# Reading a Nanobody Interface, One Swap at a Time

The target is the Transport-associated OB type 2 domain-containing protein, and the binder is a nanobody. Residues are numbered sequentially along each chain as shown.

Target sequence: MFLPGERRGDELRTLLGAGTARAGDSGDGPVDVLLRPDDVTLAADGDTNAAVEWSRYEGGTRLYAARLDDGPLLKVRTNHETHLAPGERVSARITAGHPLAAFPRESA

Starting nanobody, the first reference: EVQLQASGGGLVQAGGSLRLSCAASRSISSFFFEGWYRQAPGKQRELVASIERDGSTYYPDSVKGRFAISRDNAENTVYLQMNSLKPEDTAVYYCNTLTVTGNEFWGQGTQVTVSS

Structure prediction before any mutation:
Amino acid sequence: MFLPGERRGDELRTLLGAGTARAGDSGDGPVDVLLRPDDVTLAADGDTNAAVEWSRYEGGTRLYAARLDDGPLLKVRTNHETHLAPGERVSARITAGHPLAAFPRESA
Amino acid sequence: EVQLQASGGGLVQAGGSLRLSCAASRSISSFFFEGWYRQAPGKQRELVASIERDGSTYYPDSVKGRFAISRDNAENTVYLQMNSLKPEDTAVYYCNTLTVTGNEFWGQGTQVTVSS
Repeated sequence: MFLPGERRGDELRTLLGAGTARAGDSGDGPVDVLLRPDDVTLAADGDTNAAVEWSRYEGGTRLYAARLDDGPLLKVRTNHETHLAPGERVSARITAGHPLAAFPRESA
Repeated sequence: EVQLQASGGGLVQAGGSLRLSCAASRSISSFFFEGWYRQAPGKQRELVASIERDGSTYYPDSVKGRFAISRDNAENTVYLQMNSLKPEDTAVYYCNTLTVTGNEFWGQGTQVTVSS
């Protein structure tokens, strides 16, 4: 999935916080950040920014759909022990341990 | 349809100041970043200031400490205060808005010319 962001040197700023930019993908400015469902973590804590819409079991993991406040629907993969109900408020944050691909948003 | 109107450019002596404005034709409730870019003849367009919805700002080293971006949410207007202007700041300046869903809106350029 792609999330809009801004590249600032080696940092990517997104609605989900900061990530590390992959070298050579773009210059500074507006980007589309490529996120996989396992690059994001959901937690039911006090600094919430999203709500769970649905989830499904997928063979040892669970895939959640979480709607960012004023933003897109996210797909987030968790272990099967995580149980979040539809409507539950969550914090969604980038937790990838690797640099993320970001593509320039050069418009015509 | 949203349109951005950039204004405030002109001719100024080195060391002088200008304030650019970027007014949106209506509110963009889903904006994420708003920014100013510049392009000099024969050069690539570069980011010179951006502001997030939460008020956080970013500047590249070439303008840090001299330029200040701000937003008036009630007027749907973004400003760029440019101080201590140098001839190398001469360029066409463009404003843009990026929404949380990835839509972009660009203003027409406004020329800034800094004479020595």

All structures here are computed models, and every effect on binding comes from a computed interface score rather than an experiment.

## CDR2 and CDR3: positions 58 and 100

The first variant carries Y58→R, a swap in CDR2 of the nanobody. It is predicted to underperform the reference, by a plain margin. The swap trades a broad aromatic ring with a hydroxyl for a long, flexible, positively charged chain. Neither the reference nor the variant settles into a pose that can be trusted, so there are no reliable contacts to compare. The change of charge may matter, but the models cannot show how. The starting nanobody remains the reference.

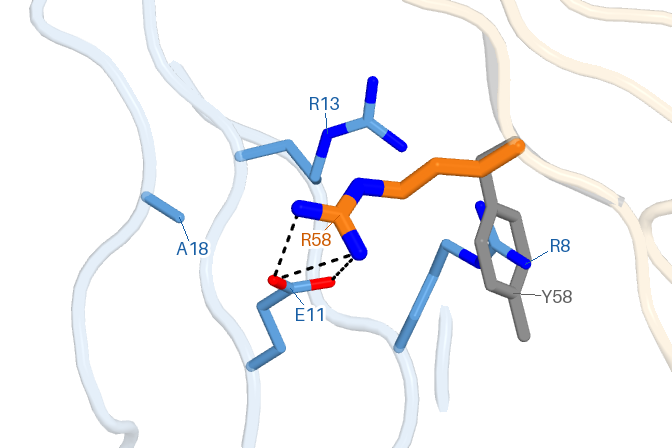
Close-up of Y58→R, with the old side chain gray, the new one orange and target residues R8, E11, R13 and A18 blue; the old binder is laid onto the new pose. Dashes in these pictures mark polar contacts in a single prediction; the description keeps to bonds found in a majority of the models.

The next variant carries V100→A, in CDR3. Scoring against the target places it below the reference, again a plain predicted loss. Valine and alanine are both nonpolar, so the swap keeps the character of the side chain and removes much of its bulk. A reasonable inference is that the lost hydrophobic surface is missed. It stays tentative, because the position of V100 against the target is not reliably modelled before or after the swap. The reference is unchanged.

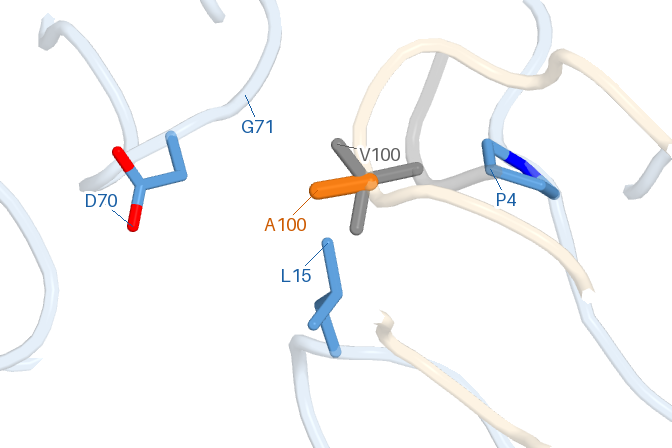
Close-up of V100→A, with target residues P4, L15, D70 and G71 drawn.

Position 58 returns with Y58→L, made on the same starting nanobody. On the computed evidence this is a loss for binding, plain in size. Leucine keeps some hydrophobic bulk but gives up both the aromatic ring and the hydroxyl. Arginine at this position also gave up both, so losing either feature could account for the two results. Without a dependable pose on either side of the comparison, that is as far as the reasoning can go. The starting nanobody is still the reference.

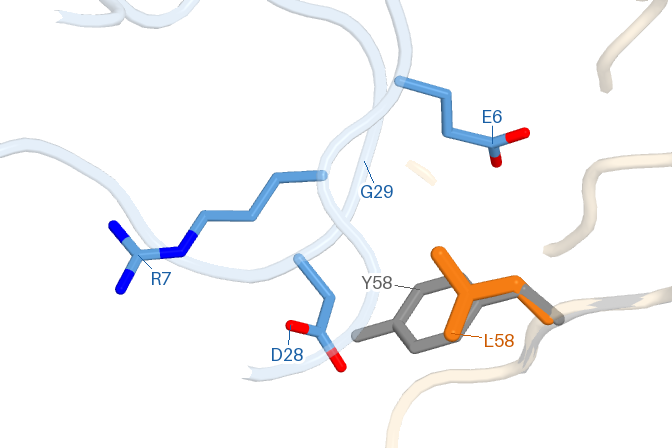
Close-up of Y58→L, with target residues E6, R7, D28 and G29 drawn and the old binder laid onto the new pose.

## CDR1 and CDR2: positions 32 and 50

In CDR1, the next variant carries F32→G. Predicted binding after this swap is worse than that of the reference, by a plain margin. Phenylalanine offers a large aromatic face, while glycine has no side chain at all. The likely cost is the loss of that hydrophobic surface, whether it served the target or helped to hold the loop in shape. The models cannot separate these possibilities, since neither gives a trustworthy placement for residue 32. The reference stays as it was.

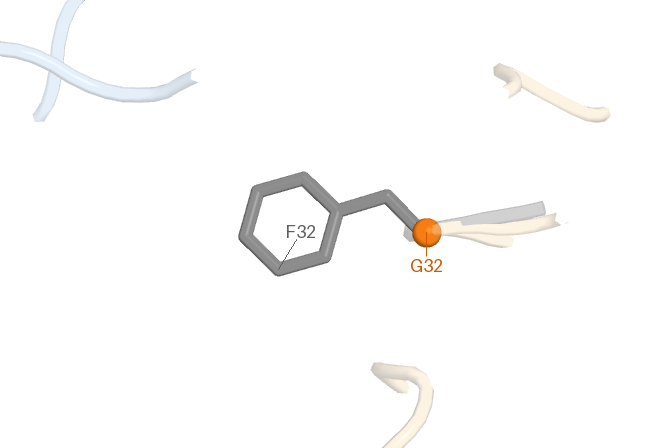
Close-up of F32→G, with the old binder laid onto the new pose; no target residue is close enough to be drawn.

The next variant carries S50→K, in CDR2. This binder is predicted to underperform the reference, once more plainly. Serine is small and neutral, and lysine is long and positively charged. A side chain that much larger, with a charge that needs a partner or water around it, could be hard to accommodate. This is an inference from size and charge alone, as no confident contacts exist for either residue. The starting nanobody is kept.

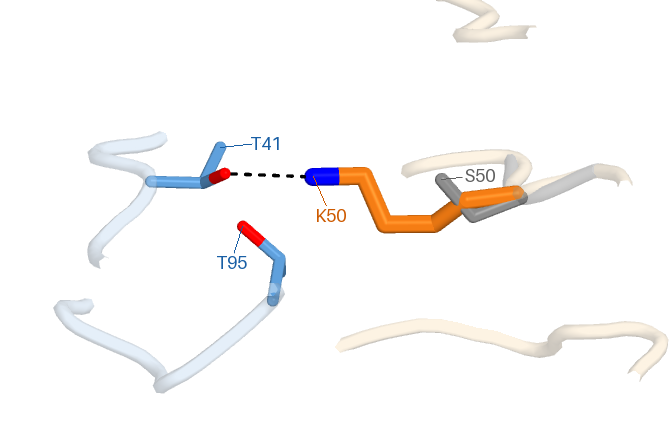
Close-up of S50→K, with target residues T41 and T95 drawn and the old binder laid onto the new pose.

## CDR2 and CDR3: positions 53 and 101

Back in CDR2, the next variant carries R53→Y. Computed scoring places it far above the reference. The arginine had no dependable place in the starting model, whereas the new tyrosine rests against L15, a leucine in a loop of the target. An aromatic ring and an aliphatic side chain suit each other, since both are better buried together than left in water. That probably contributes to the gain, although the old contacts are unknown and cannot be weighed against the new one. This variant becomes the reference, so Y53 is carried forward.

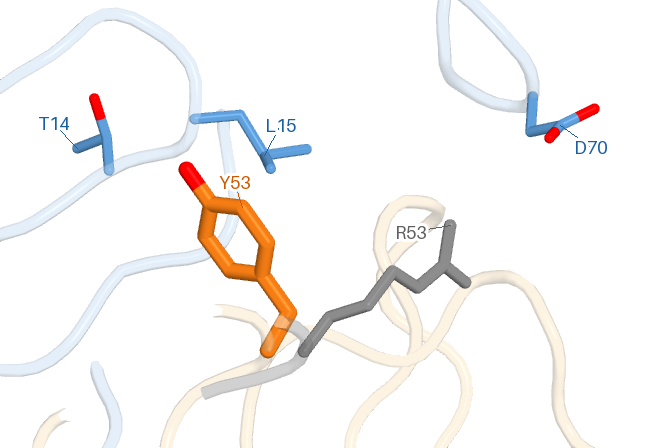
Close-up of R53→Y, with target residues T14, L15 and D70 drawn.

With Y53 in place, the next variant carries T101→W, in CDR3. By prediction it is a loss for binding, and a large one. In the reference, the binder's T101 sits against G71, in a strand of the target. Once tryptophan replaces it, the model no longer offers a reliable pose. The simplest inference concerns size: a modest side chain can lie close to a glycine, and a bulky double ring may not fit in the same space. The reference keeps T101.

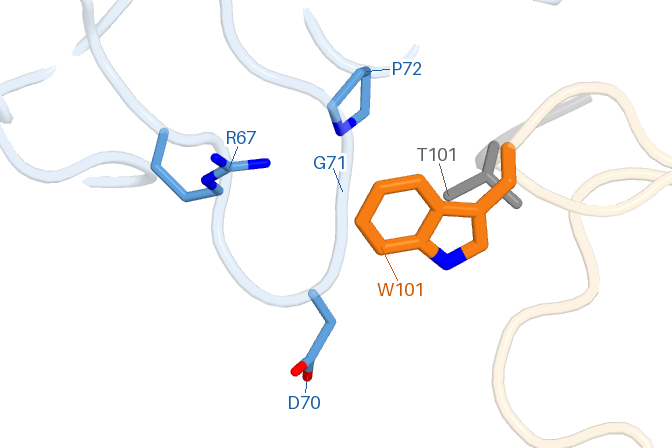
Close-up of T101→W, with target residues R67, D70, G71 and P72 drawn.

## Along CDR2: positions 56, 53 and 58

The next variant carries S56→D. Its predicted binding is worse than that of the reference, by a plain margin. In the reference, the backbone of S56 hydrogen-bonds to the target's R8, and its side chain hydrogen-bonds to both R8 and R13. Aspartate replaces these with salt bridges to the same two arginines, which looks attractive on paper. Elsewhere, the binder's Y37 now touches the target's P30 and its L47 touches D28, but F32 loses its contact with E6 and D54 its salt bridge with R13. The new charge pairs perhaps fail to repay what is given up around them. S56 stays in the reference.

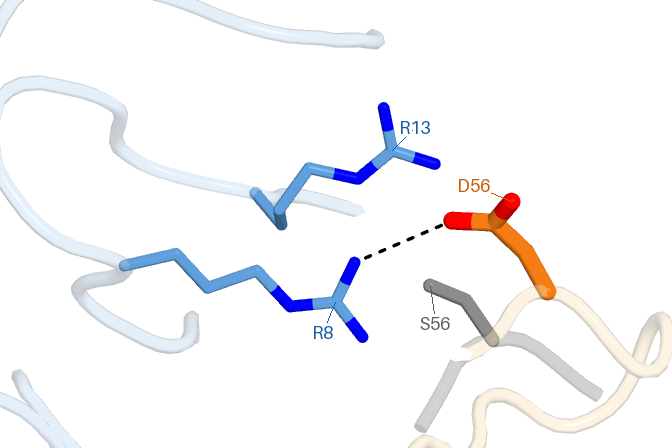
Close-up of S56→D, with target residues R8 and R13 drawn.

Position 53 is tested again with Y53→F, which removes only the hydroxyl. The resulting binder is predicted to perform about as well as the reference. Both rings lie against the target's L15, and no other contact changes. The inference is direct: in this model the aromatic ring does most of the work at position 53, and the hydroxyl adds little that can be detected. As there is no clear gain, the reference keeps Y53.

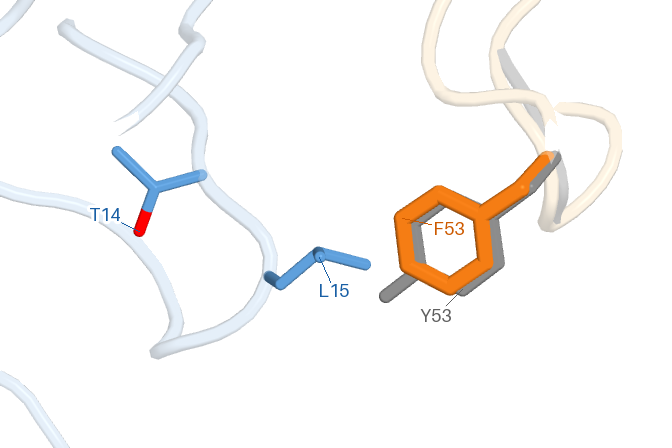
Close-up of Y53→F, with target residues T14 and L15 drawn.

The next variant carries Y58→N, made on the reference with Y53. Scoring against the target places it above the reference, a plain predicted improvement. The old tyrosine lies against R8 and D28 of the target and hydrogen-bonds to D28. The smaller asparagine keeps only the contact with R8. By count of partners the swap looks like a sacrifice, so the visible contacts do not explain the gain. This variant becomes the reference, which now carries both Y53 and N58.

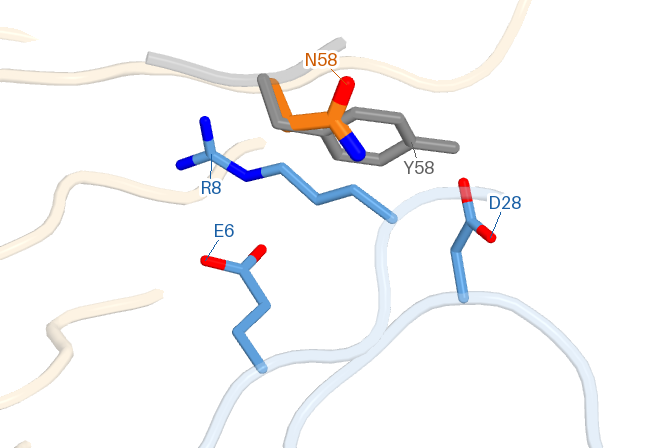
Close-up of Y58→N, with target residues E6, R8 and D28 drawn.

## CDR3 and CDR1: positions 100 and 30

In CDR3, the next variant carries V100→P. The computed result is a large loss for binding. In the reference, V100 lies against the target's L15, a natural pairing of two aliphatic side chains. With proline, no dependable pose remains. Proline is also nonpolar, but its ring is tied into the backbone and restricts the shapes a loop can take, which may be the problem here. The earlier alanine swap, made on the starting nanobody, was a loss as well, so neither replacement stands in for valine. The reference is unchanged.

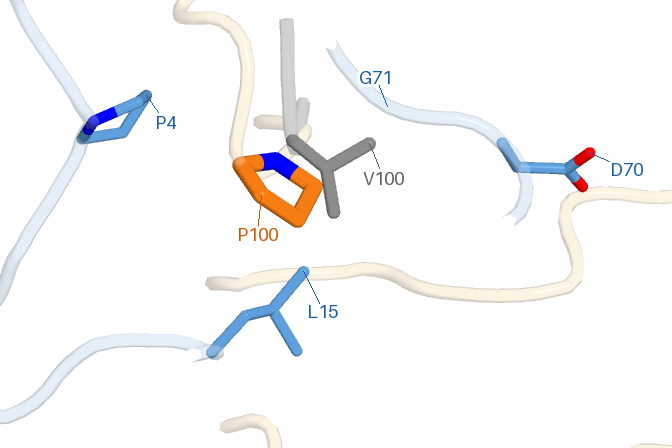
Close-up of V100→P, with target residues P4, L15, D70 and G71 drawn.

The next variant carries S30→T, in CDR1. Its predicted binding is far worse than that of the reference. Threonine keeps the hydroxyl of serine and adds just one methyl group. In the reference, S30 makes only a marginal contact with D70 in a loop of the target, and after the swap the pose can no longer be trusted. So slight a contact does not account for so large a drop. The extra bulk may be unwelcome, but the models do not show why. S30 is retained.

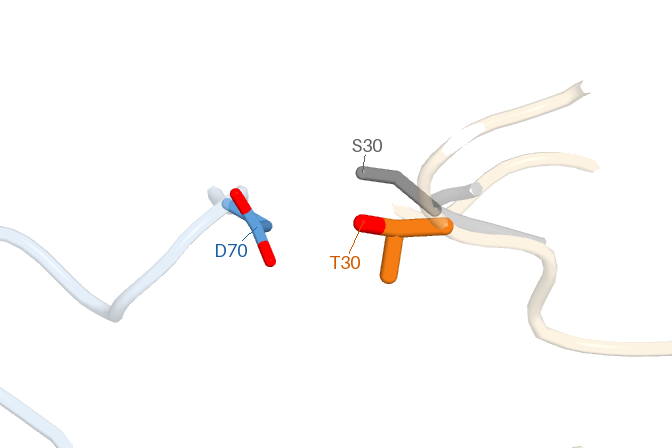
Close-up of S30→T, with target residue D70 drawn and the variant laid onto the earlier design's pose.

## The middle of CDR2: positions 58, 52 and 57

The next variant carries N58→F. It is predicted to underperform the reference, by a plain margin. Phenylalanine keeps the contact with the target's R8 and adds one with D28, so position 58 itself gains surface. At the other side of the binding surface, however, the binder's E104 no longer lies against R105, and W106 leaves S107. The larger ring perhaps wins its local contact at the expense of those two. The reference keeps N58.

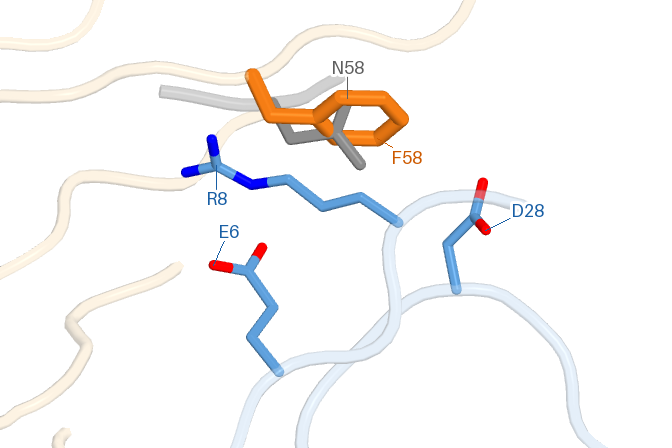
Close-up of N58→F, with target residues E6, R8 and D28 drawn.

The next variant carries E52→L. Computed scoring places it above the reference, a plain improvement. The old glutamate has mixed surroundings: it forms salt bridges with the target's R8 and R13 and lies against R13, but it also sits near E6, which carries the same negative charge. Leucine gives up the salt bridges and instead packs against all three residues. F32 also loses its contact with E6, and D54 its salt bridge with R13. Relief from the repulsion at E6, along with the new nonpolar packing, probably outweighs these losses. This variant becomes the reference, carrying L52, Y53 and N58.

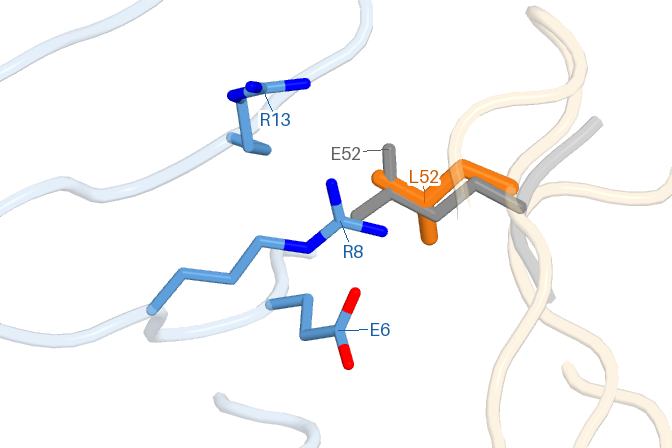
Close-up of E52→L, with target residues E6, R8 and R13 drawn.

The same position is then tested with L52→M. On the computed evidence this is a loss for binding, and a large one. Methionine is nonpolar and close to leucine in size, but it is unbranched and more flexible. L52 covers E6, R8 and R13 of the target, while the methionine variant yields no pose firm enough to read. Shape or flexibility may be at issue, but the contacts do not explain why so conservative a swap should cost so much. L52 stays.

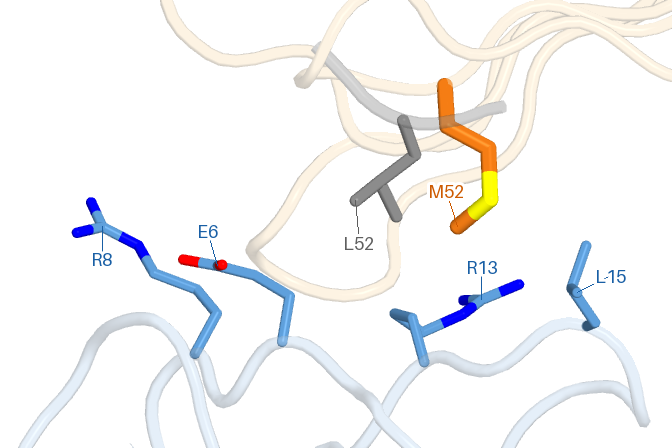
Close-up of L52→M, with target residues E6, R8, R13 and L15 drawn.

The next variant carries T57→S, which removes a methyl group and keeps the hydroxyl. Its predicted binding is about on par with that of the reference. Both side chains make no more than a glancing contact with the target's R8, so a small effect is what one would expect. The binder's D54 regains a salt bridge with R13, though without a visible benefit in the overall result. The reference keeps T57.

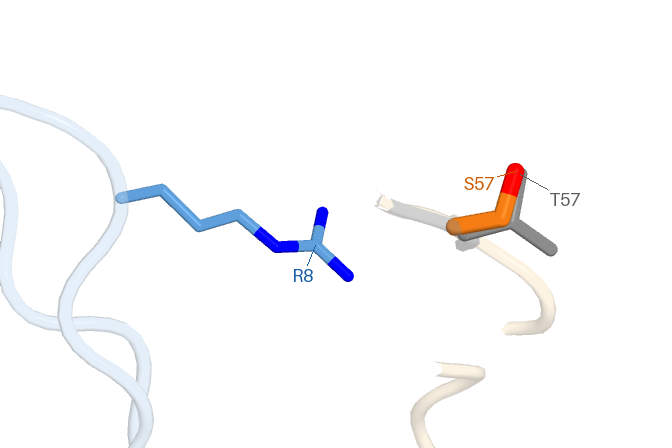
Close-up of T57→S, with target residue R8 drawn.

## CDR3 and CDR1: positions 98 and 32

In CDR3, the next variant carries L98→G. This binder is predicted to fall far short of the reference. L98 lies against two target residues, P4 in a strand and R105 in a loop. Glycine has no side chain to reach either, and no lasting contact with the target remains at this position. Loss of that nonpolar surface is the likely reason for the drop. The reference keeps L98.

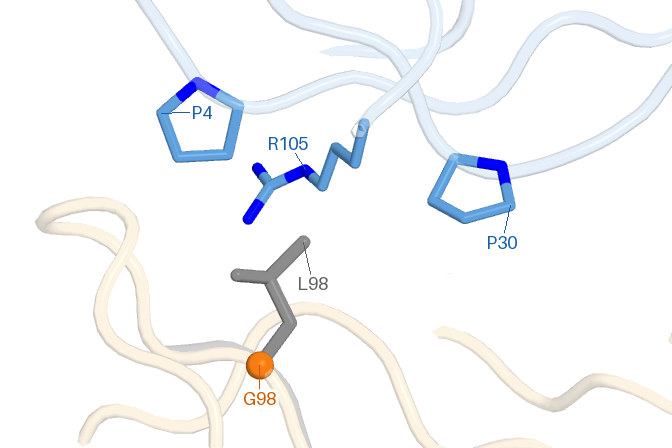
Close-up of L98→G, with target residues P4, P30 and R105 drawn.

The next variant carries F32→L, in CDR1. Scoring places it far below the reference, again by prediction. F32 covers P4, G5, T14 and L15 of the target. Leucine still reaches P4, G5 and L15 but loses T14, and in CDR3 the binder's E104 no longer lies against R105. Leucine is hydrophobic but smaller and not aromatic, so the breadth of the phenylalanine ring seems to be what is missed. The earlier glycine swap at this position, also a loss, fits the same reading. F32 stays.

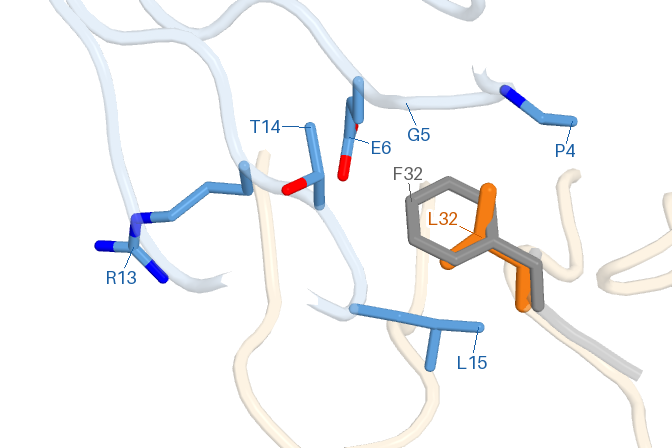
Close-up of F32→L, with target residues P4, G5, E6, R13, T14 and L15 drawn.

## The final design

The last reference is the best design overall. It differs from the starting nanobody by R53→Y, Y58→N and E52→L, and it is predicted to bind far better. Its modelled interface deserves moderate confidence.

Final nanobody: EVQLQASGGGLVQAGGSLRLSCAASRSISSFFFEGWYRQAPGKQRELVASILYDGSTNYPDSVKGRFAISRDNAENTVYLQMNSLKPEDTAVYYCNTLTVTGNEFWGQGTQVTVSS

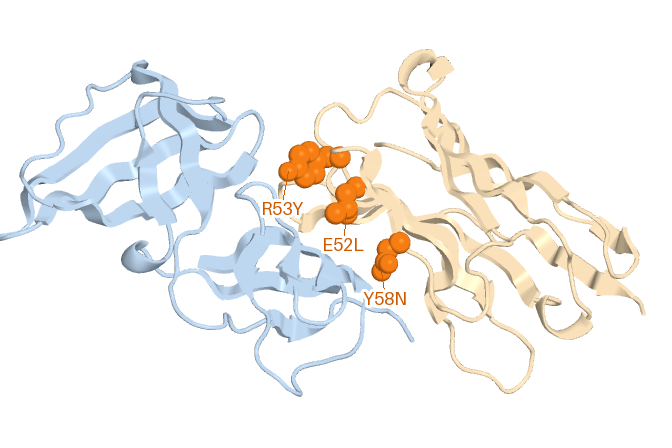
The whole final complex, with the target pale blue, the binder pale orange and the side chains that differ from the start shown as orange spheres.

## What this target wants from a binder

The predictions favor a nonpolar core around the target's P4 and L15. F32 in CDR1 should stay a broad aromatic, since both glycine and leucine score worse. Position 53 wants an aromatic ring against L15. Tyrosine and phenylalanine score about the same there, even though the final model also shows the Y53 side chain hydrogen-bonding to the backbone of T14. In CDR3, V100 and L98 supply aliphatic surface, and the swaps tried there, alanine and proline at 100 and glycine at 98, all lose.

Around E6, R8 and R13, charge is a less certain guide than it first appears. Leucine is favored over glutamate at position 52, though methionine is no substitute. At position 56, serine's hydrogen bonds to R8 and R13 score better than aspartate's salt bridges. Asparagine is the best residue tried at 58: it beats tyrosine and phenylalanine directly, while arginine and leucine lost to tyrosine in the starting nanobody. The reason for its advantage remains unclear.

Small side chains are favored at several edges. T101 sits against G71, and tryptophan there is predicted to be very costly. S30 hydrogen-bonds to D70 in the final model, and even threonine scores far worse. S50 hydrogen-bonds to E6, and lysine was a loss there, although that test was made before any reliable pose existed. Position 57 appears tolerant, at least of serine. E104, which pairs with R105 through a salt bridge, was never varied, so its importance is only suggested by the model.

The predictions therefore favor keeping the aromatic and aliphatic contacts near P4 and L15, and keeping side chains small beside G71 and D70. They also caution against adding bulk or charge merely because it promises one more contact: N58→F and S56→D each gained local interactions and still scored worse.